Client: The target is a bacterial peptidoglycan-associated protein: MTTAVSAPPPAPAPAPPPAPAPAPVVPPPPPTVAPAPAPAPPPAPAPAPAPGPAPAREYTANAALADVHFDFDKAVIRRGDVKILDASAGWLKANPEQLLLIEGHCDERGTNEYNLALGERRAKAAMSYLVSRGVQASRITLISYGKERPLCTEKAERCWAQNRRDHFLVKAR

The starting design is an 82-residue minibinder: MILIGTRELRVRYRGRDYRLRIRFYLLDNGELLIEIGLRIRDGDRLRYYSPFFPVPINSISEEELDREIERRAYEFLREVLD

Folding the sequences together gives this model.
């Protein structure tokens, strides 16, 4: 006599998400610059700021910049990780010569394209928080690896929870 | 910061076409911040990169802004792909 078990296992990986659900963007006019063909050559423009760093080369980890982690299929900063980002923002403001690379990572579940977008959202969530705490956005570059750079490969929640993270790297400018 | 616009920019670099997603943000201090988003496909591997740069509000025409975005996009592609 077999008794049915009523407690199903935790939810499996979801189906691929809908393709892009971009946040509603107010269709703003771009900054309206009233073009008037002005007389005389204009004064020198403000100097262009230096471009931000691009690739992961030469970026290294720093103990002051701990990882933050995410719940399954979420890109919301956990309440407990807000304190980590506050400390990171403080360190970055005390070290203004440092450029920051934020890596968004996912666990293995879902498609490559789905996880690329999820990693982007996770990295952007951390960046948005750091900017709100006074870190200049021009010091920050994001990368999403999606699910391509796992810390571990076991098919278990203990491993998946570790892979759902943002990782932070720095280099001197 | 508040997302206020999105555009696509196509750039040819070393014989390949790249589609860059350009996003415009309004910062709390009134400055405009530009995100240049790049997706790179290498076989079945995908990566996404996005540097940011600010734009002085009072010193640039729309045409100058477009050229500056293109210039930075080209420089960014060079740094990522070289």
């Amino acid at each position: 006599m077999t008794t049915a078990v009523s407690a199903p296992p935790p939810a499996p990986a979801p189906a691929p998400p809908p393709a892009p659900a971009p946040a509603p963007v107010v269709p703003p006019p771009p900054p309206t610059v009233a073009p008037a063909p002005a007389p005389a050559p204009p004064p020198a423009p403000a100097p262009a700021p230096a471009p931000g760093p691009a690739p992961a080369r030469e970026y290294t980890a720093n103990a002051a910049l701990a990882d933050v982690h995410f719940d399954f299929d979420k890109a919301v900063i956990r309440r407990g990780d807000v304190k980590i980002l506050d400390a990171s923002a403080g360190w970055l403001k005390a070290n203004p010569e440092q450029l920051l690379l934020i890596e968004g990572h996912c666990d293995e579940r879902g498609t490559n394209e789905y996880n690329l977008a999820l990693g982007e959202r996770r990295a952007k969530a951390a960046m948005s928080y750091l900017v709100s705490r006074g870190v200049q956005a021009s010091r920050i570059t994001l990368i999403s690896y999606g699910k391509e750079r796992p810390l571990c490969t076991e098919k278990a929640e203990r491993c998946w929870a570790q892979n759902r993270r943002d990782h932070f790297l720095v280099k001197a400018r | 910061m508040i997302l206020i616009g999105t555009r696509e920019l196509r750039v040819r670099y070393r014989g390949r076409d790249y589609r860059l997603r350009i996003r415009f943000y309004l910062l709390d201090n009134g400055e405009l911040l530009i995100e240049i988003g790049l997706r790179i496909r290498d076989g079945d591997r995908l990566r996404y990169y996005s540097p940011f740069f600010p734009v002085p509000i009072n010193s640039i025409s729309e045409e100058e802004l477009d050229r500056e975005i293109e210039r930075r996009a080209y420089e960014f592609l060079r740094e990522v792909l070289d």

Where do they meet?

Consultant: The binder's fourth strand pairs with a target strand, binder Tyr48 and Ser50 making backbone hydrogen bonds to target Ser144 and Leu142. Alongside, a target helix offers Glu113, Glu120 and Lys124 for salt bridges, and Leu116 and Met127 for packing. All structures and binding effects here come from computation rather than experiment.

Client: Is the mutant with serine in place of binder Arg47 predicted to bind more strongly?

Consultant: Yes, it appears to, and it becomes the current lead. On the fourth strand, arginine rests against target Tyr145 but lies near target Arg149. Serine keeps the tyrosine contact and probably relieves the charge repulsion. The binder also shifts, bringing its Ile40 against target Pro53 and its Tyr49 against target Thr141.

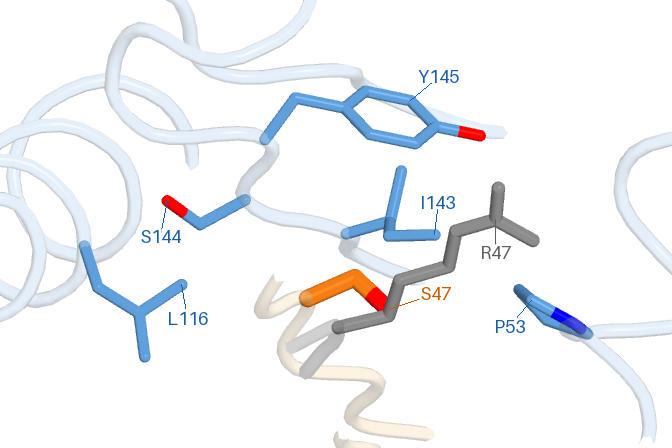
Serine in place of Arg47 near target Ile143 and Tyr145, with the old binder overlaid on the new pose, the old side chain gray, the new orange and target residues blue. The close-ups each come from a single predicted structure, whose polar contacts are dashed; the text goes by what most predictions agree on, which may be fewer bonds.

Client: With tyrosine in place of Leu81, does the binder hold on more tightly?

Consultant: Seemingly yes, by a large predicted margin, so the change is kept. Neither residue at this position in the binder's helix touches the target consistently, so the contacts leave the gain unexplained.

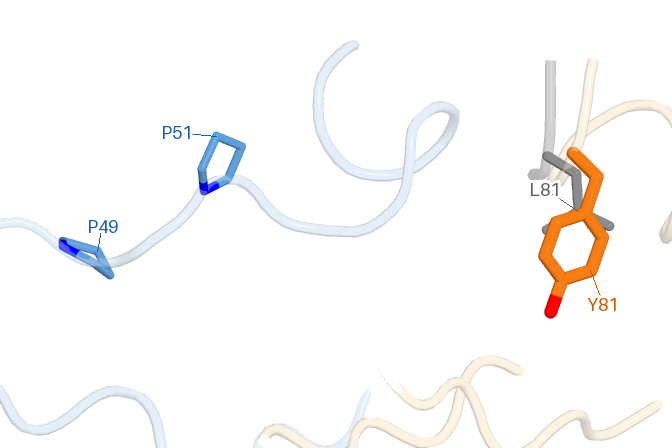
Tyrosine in place of Leu81, with target Pro49 and Pro51.

Client: Does phenylalanine in place of Leu46 weaken binding?

Consultant: Yes, predicted binding falls sharply, and leucine stays. From the fourth strand, leucine nestles against target Leu116, whereas phenylalanine only grazes target Leu116, Ser144, Tyr145 and Glu148. The larger, flat ring probably cannot settle where the branched chain does.

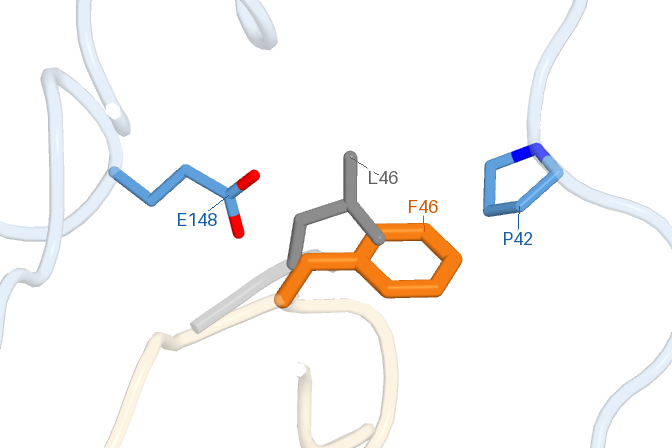
Phenylalanine in place of Leu46, binders overlaid, with target Pro42 and Glu148.

Client: Is a mutant with threonine in place of Asp17, glutamate in place of Pro54 and methionine in place of Glu79 predicted to bind more strongly?

Consultant: Yes, and all three changes join the current lead. On the fourth strand, Glu54 retains proline's contact with target Ser138 and adds hydrogen bonds to target Gln136 and the backbone of target Ala137. Before and after, position 17 on the second strand has no lasting contact, and helix position 79 just brushes target Ala54 and Pro55. The new bonds are a plausible explanation, but no change is tried alone.

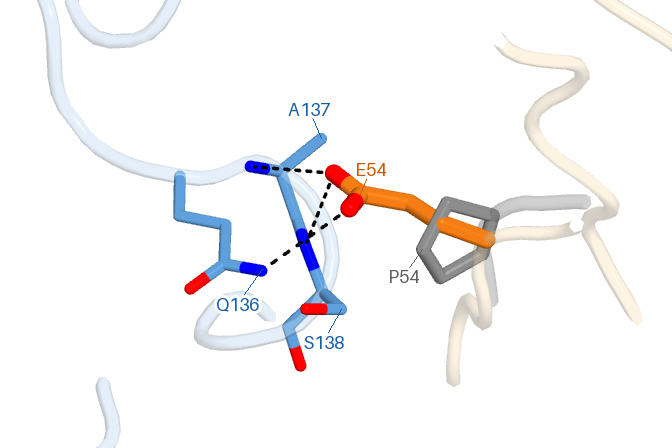
Glutamate in place of Pro54, with target Gln136, Ala137 and Ser138.

Client: Does threonine in place of Leu27 give a tighter hold?

Consultant: Seemingly not; the modelled grip loosens greatly, so leucine remains. This second-strand leucine skims target Val131 and Ala137, while threonine has no steady partner. Binder Ser47, Tyr49 and Glu54 also lose contact with target Ile143, Ala56 and Gln136, respectively. Leucine may help seat the sheet in a way the smaller, polar threonine cannot.

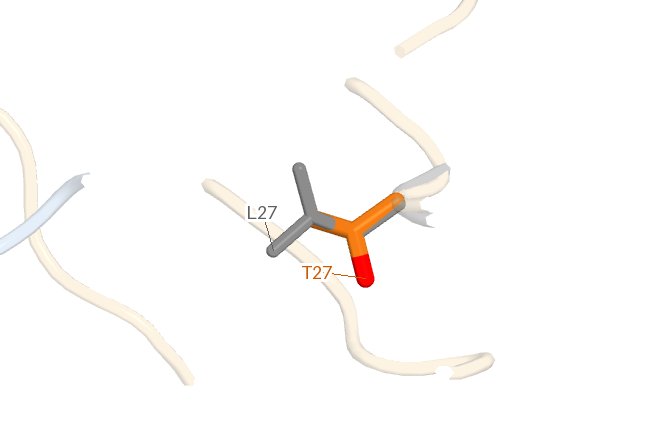
Threonine in place of Leu27, binders overlaid, with no target residue near enough to draw.

Client: Does arginine in place of Glu62 weaken binding?

Consultant: No, predicted binding looks unaffected. Neither side chain at this helix position engages the target, which may be why reversing the charge matters little. The current lead stands.

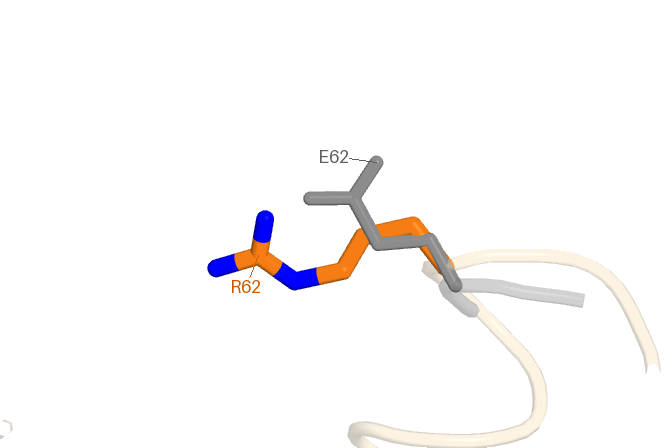
Arginine in place of Glu62, with no target residue in range.

Client: Is leucine in place of Arg39 predicted to strengthen binding?

Consultant: No, it appears comparable and is not adopted. The third-strand arginine's salt bridge to target Glu113 gives way to a faint touch on target Leu116, suggesting that this bridge contributes little overall.

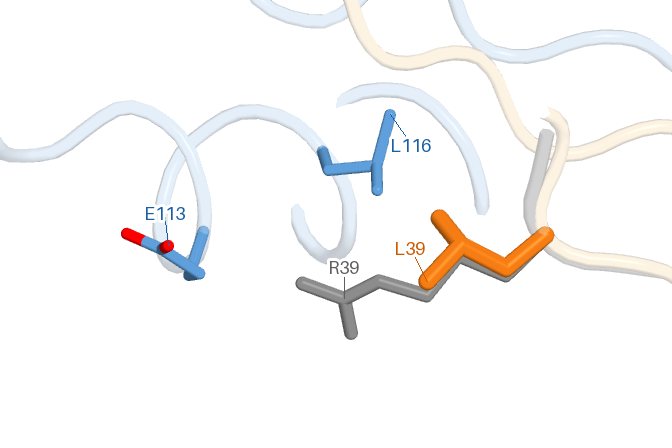
Leucine in place of Arg39, with target Glu113 and Leu116.

Client: Does the mutant with serine in place of Arg23, leucine in place of Arg39 and alanine in place of Ser50 hold on more tightly?

Consultant: Seemingly not; its computed grip stays similar, and the current lead is unchanged. The two arginines' bridges to target Glu120 and Glu113 disappear, but removing second-strand Arg23 also takes a positive charge away from target Lys124, perhaps compensating. Binder Ala50 preserves the backbone bond to target Leu142.

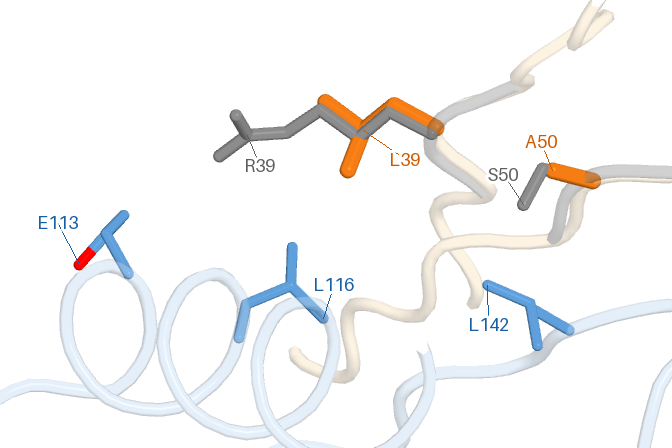
Alanine in place of Ser50 and leucine in place of Arg39, with target Glu113, Leu116 and Leu142.

Client: Does tyrosine in place of Arg10 weaken binding?

Consultant: No, it is expected to stay about the same. This first-strand position makes no stable target contact with either residue, and arginine is retained.

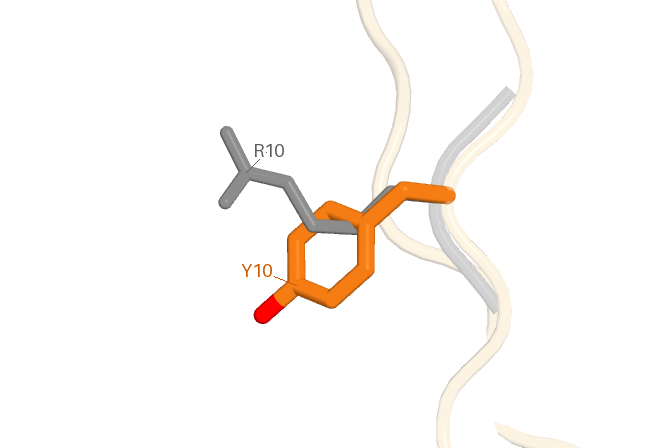
Tyrosine in place of Arg10, with no target residue close enough to show.

Client: Is stronger binding predicted with tyrosine in place of Arg10, asparagine in place of Arg23 and histidine in place of Tyr49?

Consultant: No, it appears comparable, so nothing carries forward. Binder Tyr10 still has no partner, and Asn23 gives up the bridge to target Glu120, only grazing target Lys124. Fourth-strand Tyr49 covers target Pro55, Ala56, Thr141 and Ile143, but the smaller histidine keeps just Ile143. The binder repositions, its Arg16, Tyr18 and Arg19 meeting target Pro49, Ala48 and Pro45, which may offset the losses.

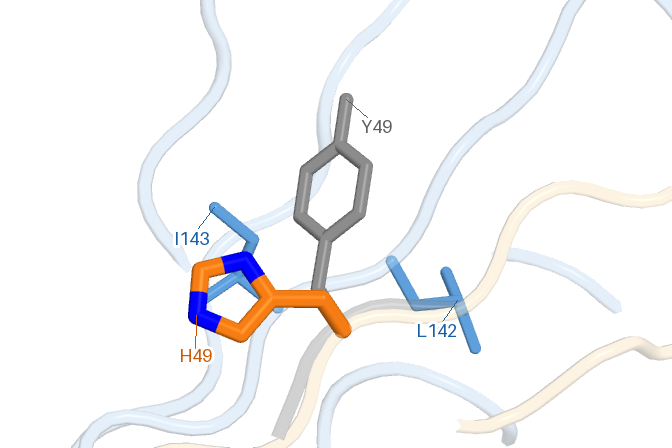
Histidine in place of Tyr49, binders overlaid, with target Leu142 and Ile143.

Client: Does alanine in place of Ser50, alone, tighten the hold?

Consultant: Seemingly not; the predicted grip is similar, and serine stays. The bond to target Leu142 runs between backbones, so it presumably has no need of serine's hydroxyl.

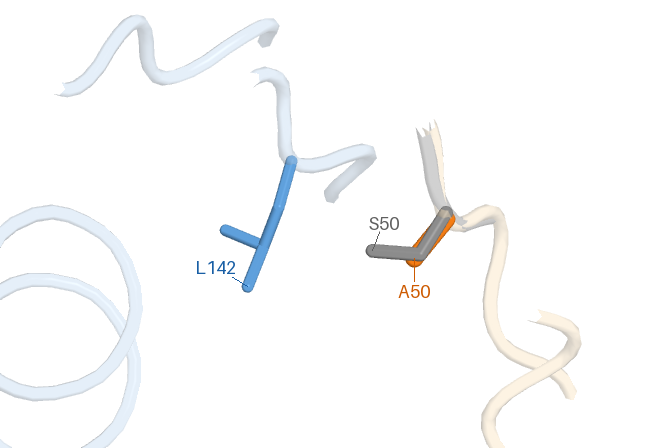
Alanine in place of Ser50, with target Leu142.

Client: Does leucine in place of Ser47 weaken binding?

Consultant: No, modelled binding looks unaffected, and the current lead keeps serine. Leucine maintains contact with target Ile143 and Tyr145 and reaches target Pro53, while binder Val80 leaves target Pro55. Since two quite different neutral residues fare alike, the earlier gain here probably reflects removing arginine.

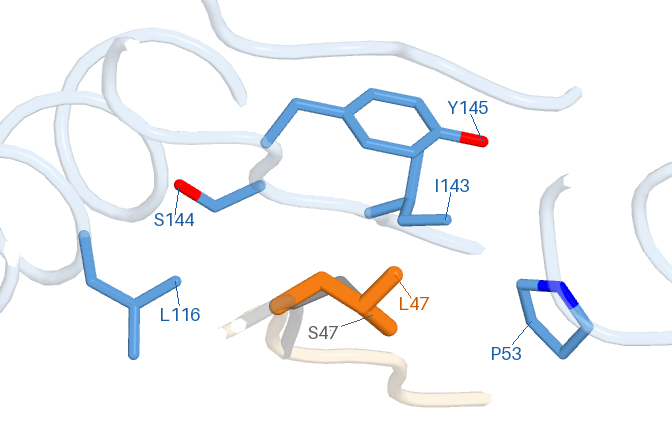
Leucine in place of Ser47, with target Pro53, Ile143 and Tyr145.

Client: Is the mutant combining tyrosine in place of Arg10, leucine in place of Arg39 and arginine in place of Glu62 predicted to bind more strongly?

Consultant: No, it appears to bind more weakly and is set aside, although each change alone looks neutral. The binder moves against the target's proline-rich stretch: its Tyr10 meets target Pro45, and its Arg62 brushes target Pro28 and Pro29. Binder Leu39 trades the bridge to target Glu113 for packing against target Pro47 and a backbone bond to target Ala48. Meanwhile, binder Ile40, Tyr49 and Val80 lose target Pro53, Ala56 and Pro55, which may outweigh the new contacts.

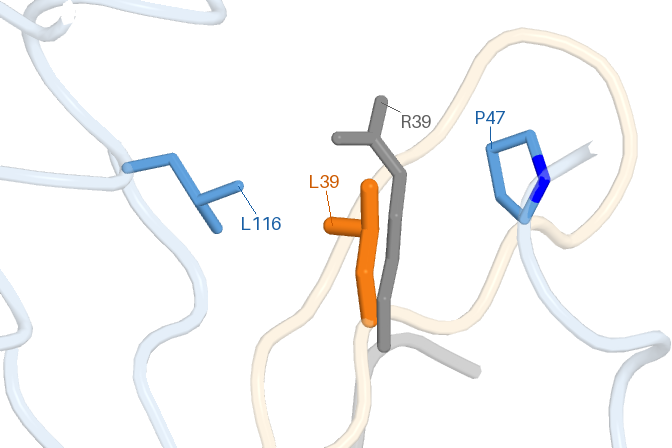
Leucine in place of Arg39, binders overlaid, with target Pro47 and Leu116.

Client: With alanine in place of Leu33, does the binder hold on more tightly?

Consultant: Seemingly not; its predicted grip stays similar, and leucine is kept. Shortening this third-strand side chain leaves only a glancing contact with target Ala137. Binder Glu54 now leans on that alanine, possibly filling in, though it loses its bond to target Gln136.

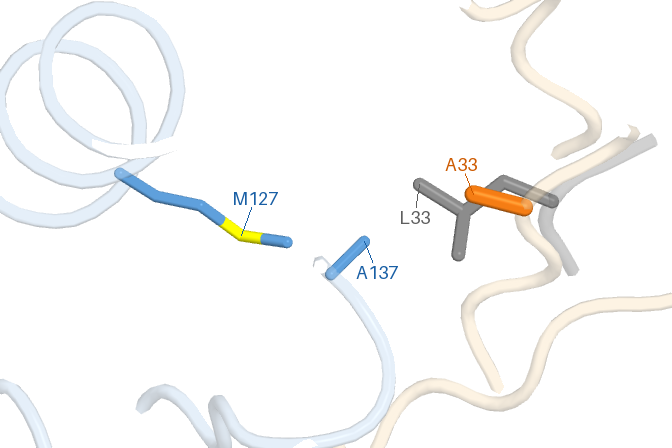
Alanine in place of Leu33, with target Met127 and Ala137.

Client: Do asparagine in place of Tyr48, tryptophan in place of Tyr49 and leucine in place of Met79 together weaken binding?

Consultant: Yes, they are predicted to, so none is adopted. Binder Asn48 keeps target Leu116 and the backbone bond to target Ser144, but loses tyrosine's packing against target Glu120. Binder Trp49 gains target Pro53 and loses Thr141, while binder Leu79 settles onto target Pro55 as neighbouring Val80 leaves it. Losing the ring at position 48 may be costly, but the changes cannot be judged separately.

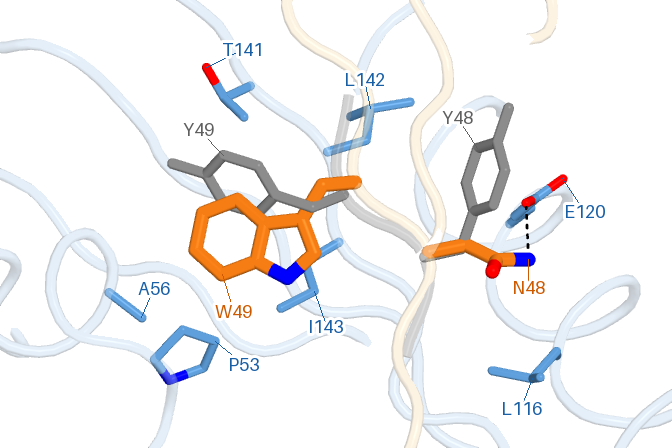
Tryptophan in place of Tyr49 and asparagine in place of Tyr48, with target Pro53, Leu116, Glu120, Thr141 and Ile143.

Client: Which design comes out best?

Consultant: The one carrying Thr17, Ser47, Glu54, Met79 and Tyr81, predicted to bind far more strongly than the starting design: MILIGTRELRVRYRGRTYRLRIRFYLLDNGELLIEIGLRIRDGDRLSYYSPFFEVPINSISEEELDREIERRAYEFLRMVYD

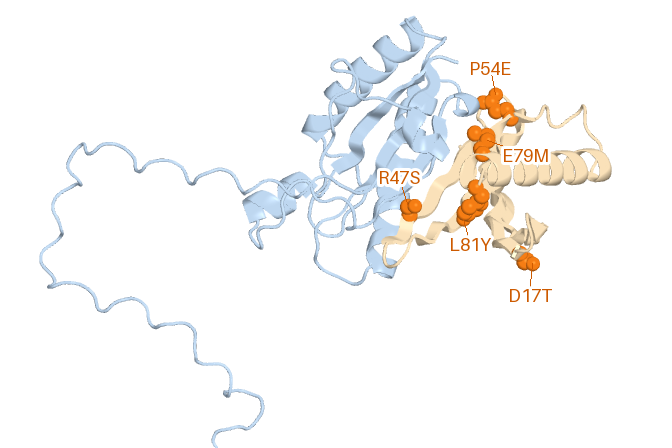
The final complex, with the target pale blue, the binder pale orange and side chains that differ from the start as orange spheres.

Client: What does this target want from a binder?

Consultant: The predictions favor a strand paired through binder positions 48 and 50 with target Ser144 and Leu142, with serine or alanine serving at 50. They favor leucine at 46 against target Leu116 and a neutral residue at 47. In the best design, aromatic Tyr48, Tyr49 and Phe52 supply packing, and Glu54 hydrogen bonds to target Gln136 and Ala137, though their separate worth is untested. Binder Leu27 and Tyr81 are strongly favored despite little direct contact, whereas the salt bridges from binder Arg23 and Arg39 look dispensable.

The predictions argue against arginine at 47, phenylalanine at 46, threonine at 27 and the combination of Asn48, Trp49 and Leu79. They also disfavor joining Tyr10, Leu39 and Arg62, so changes tolerated singly need checking together.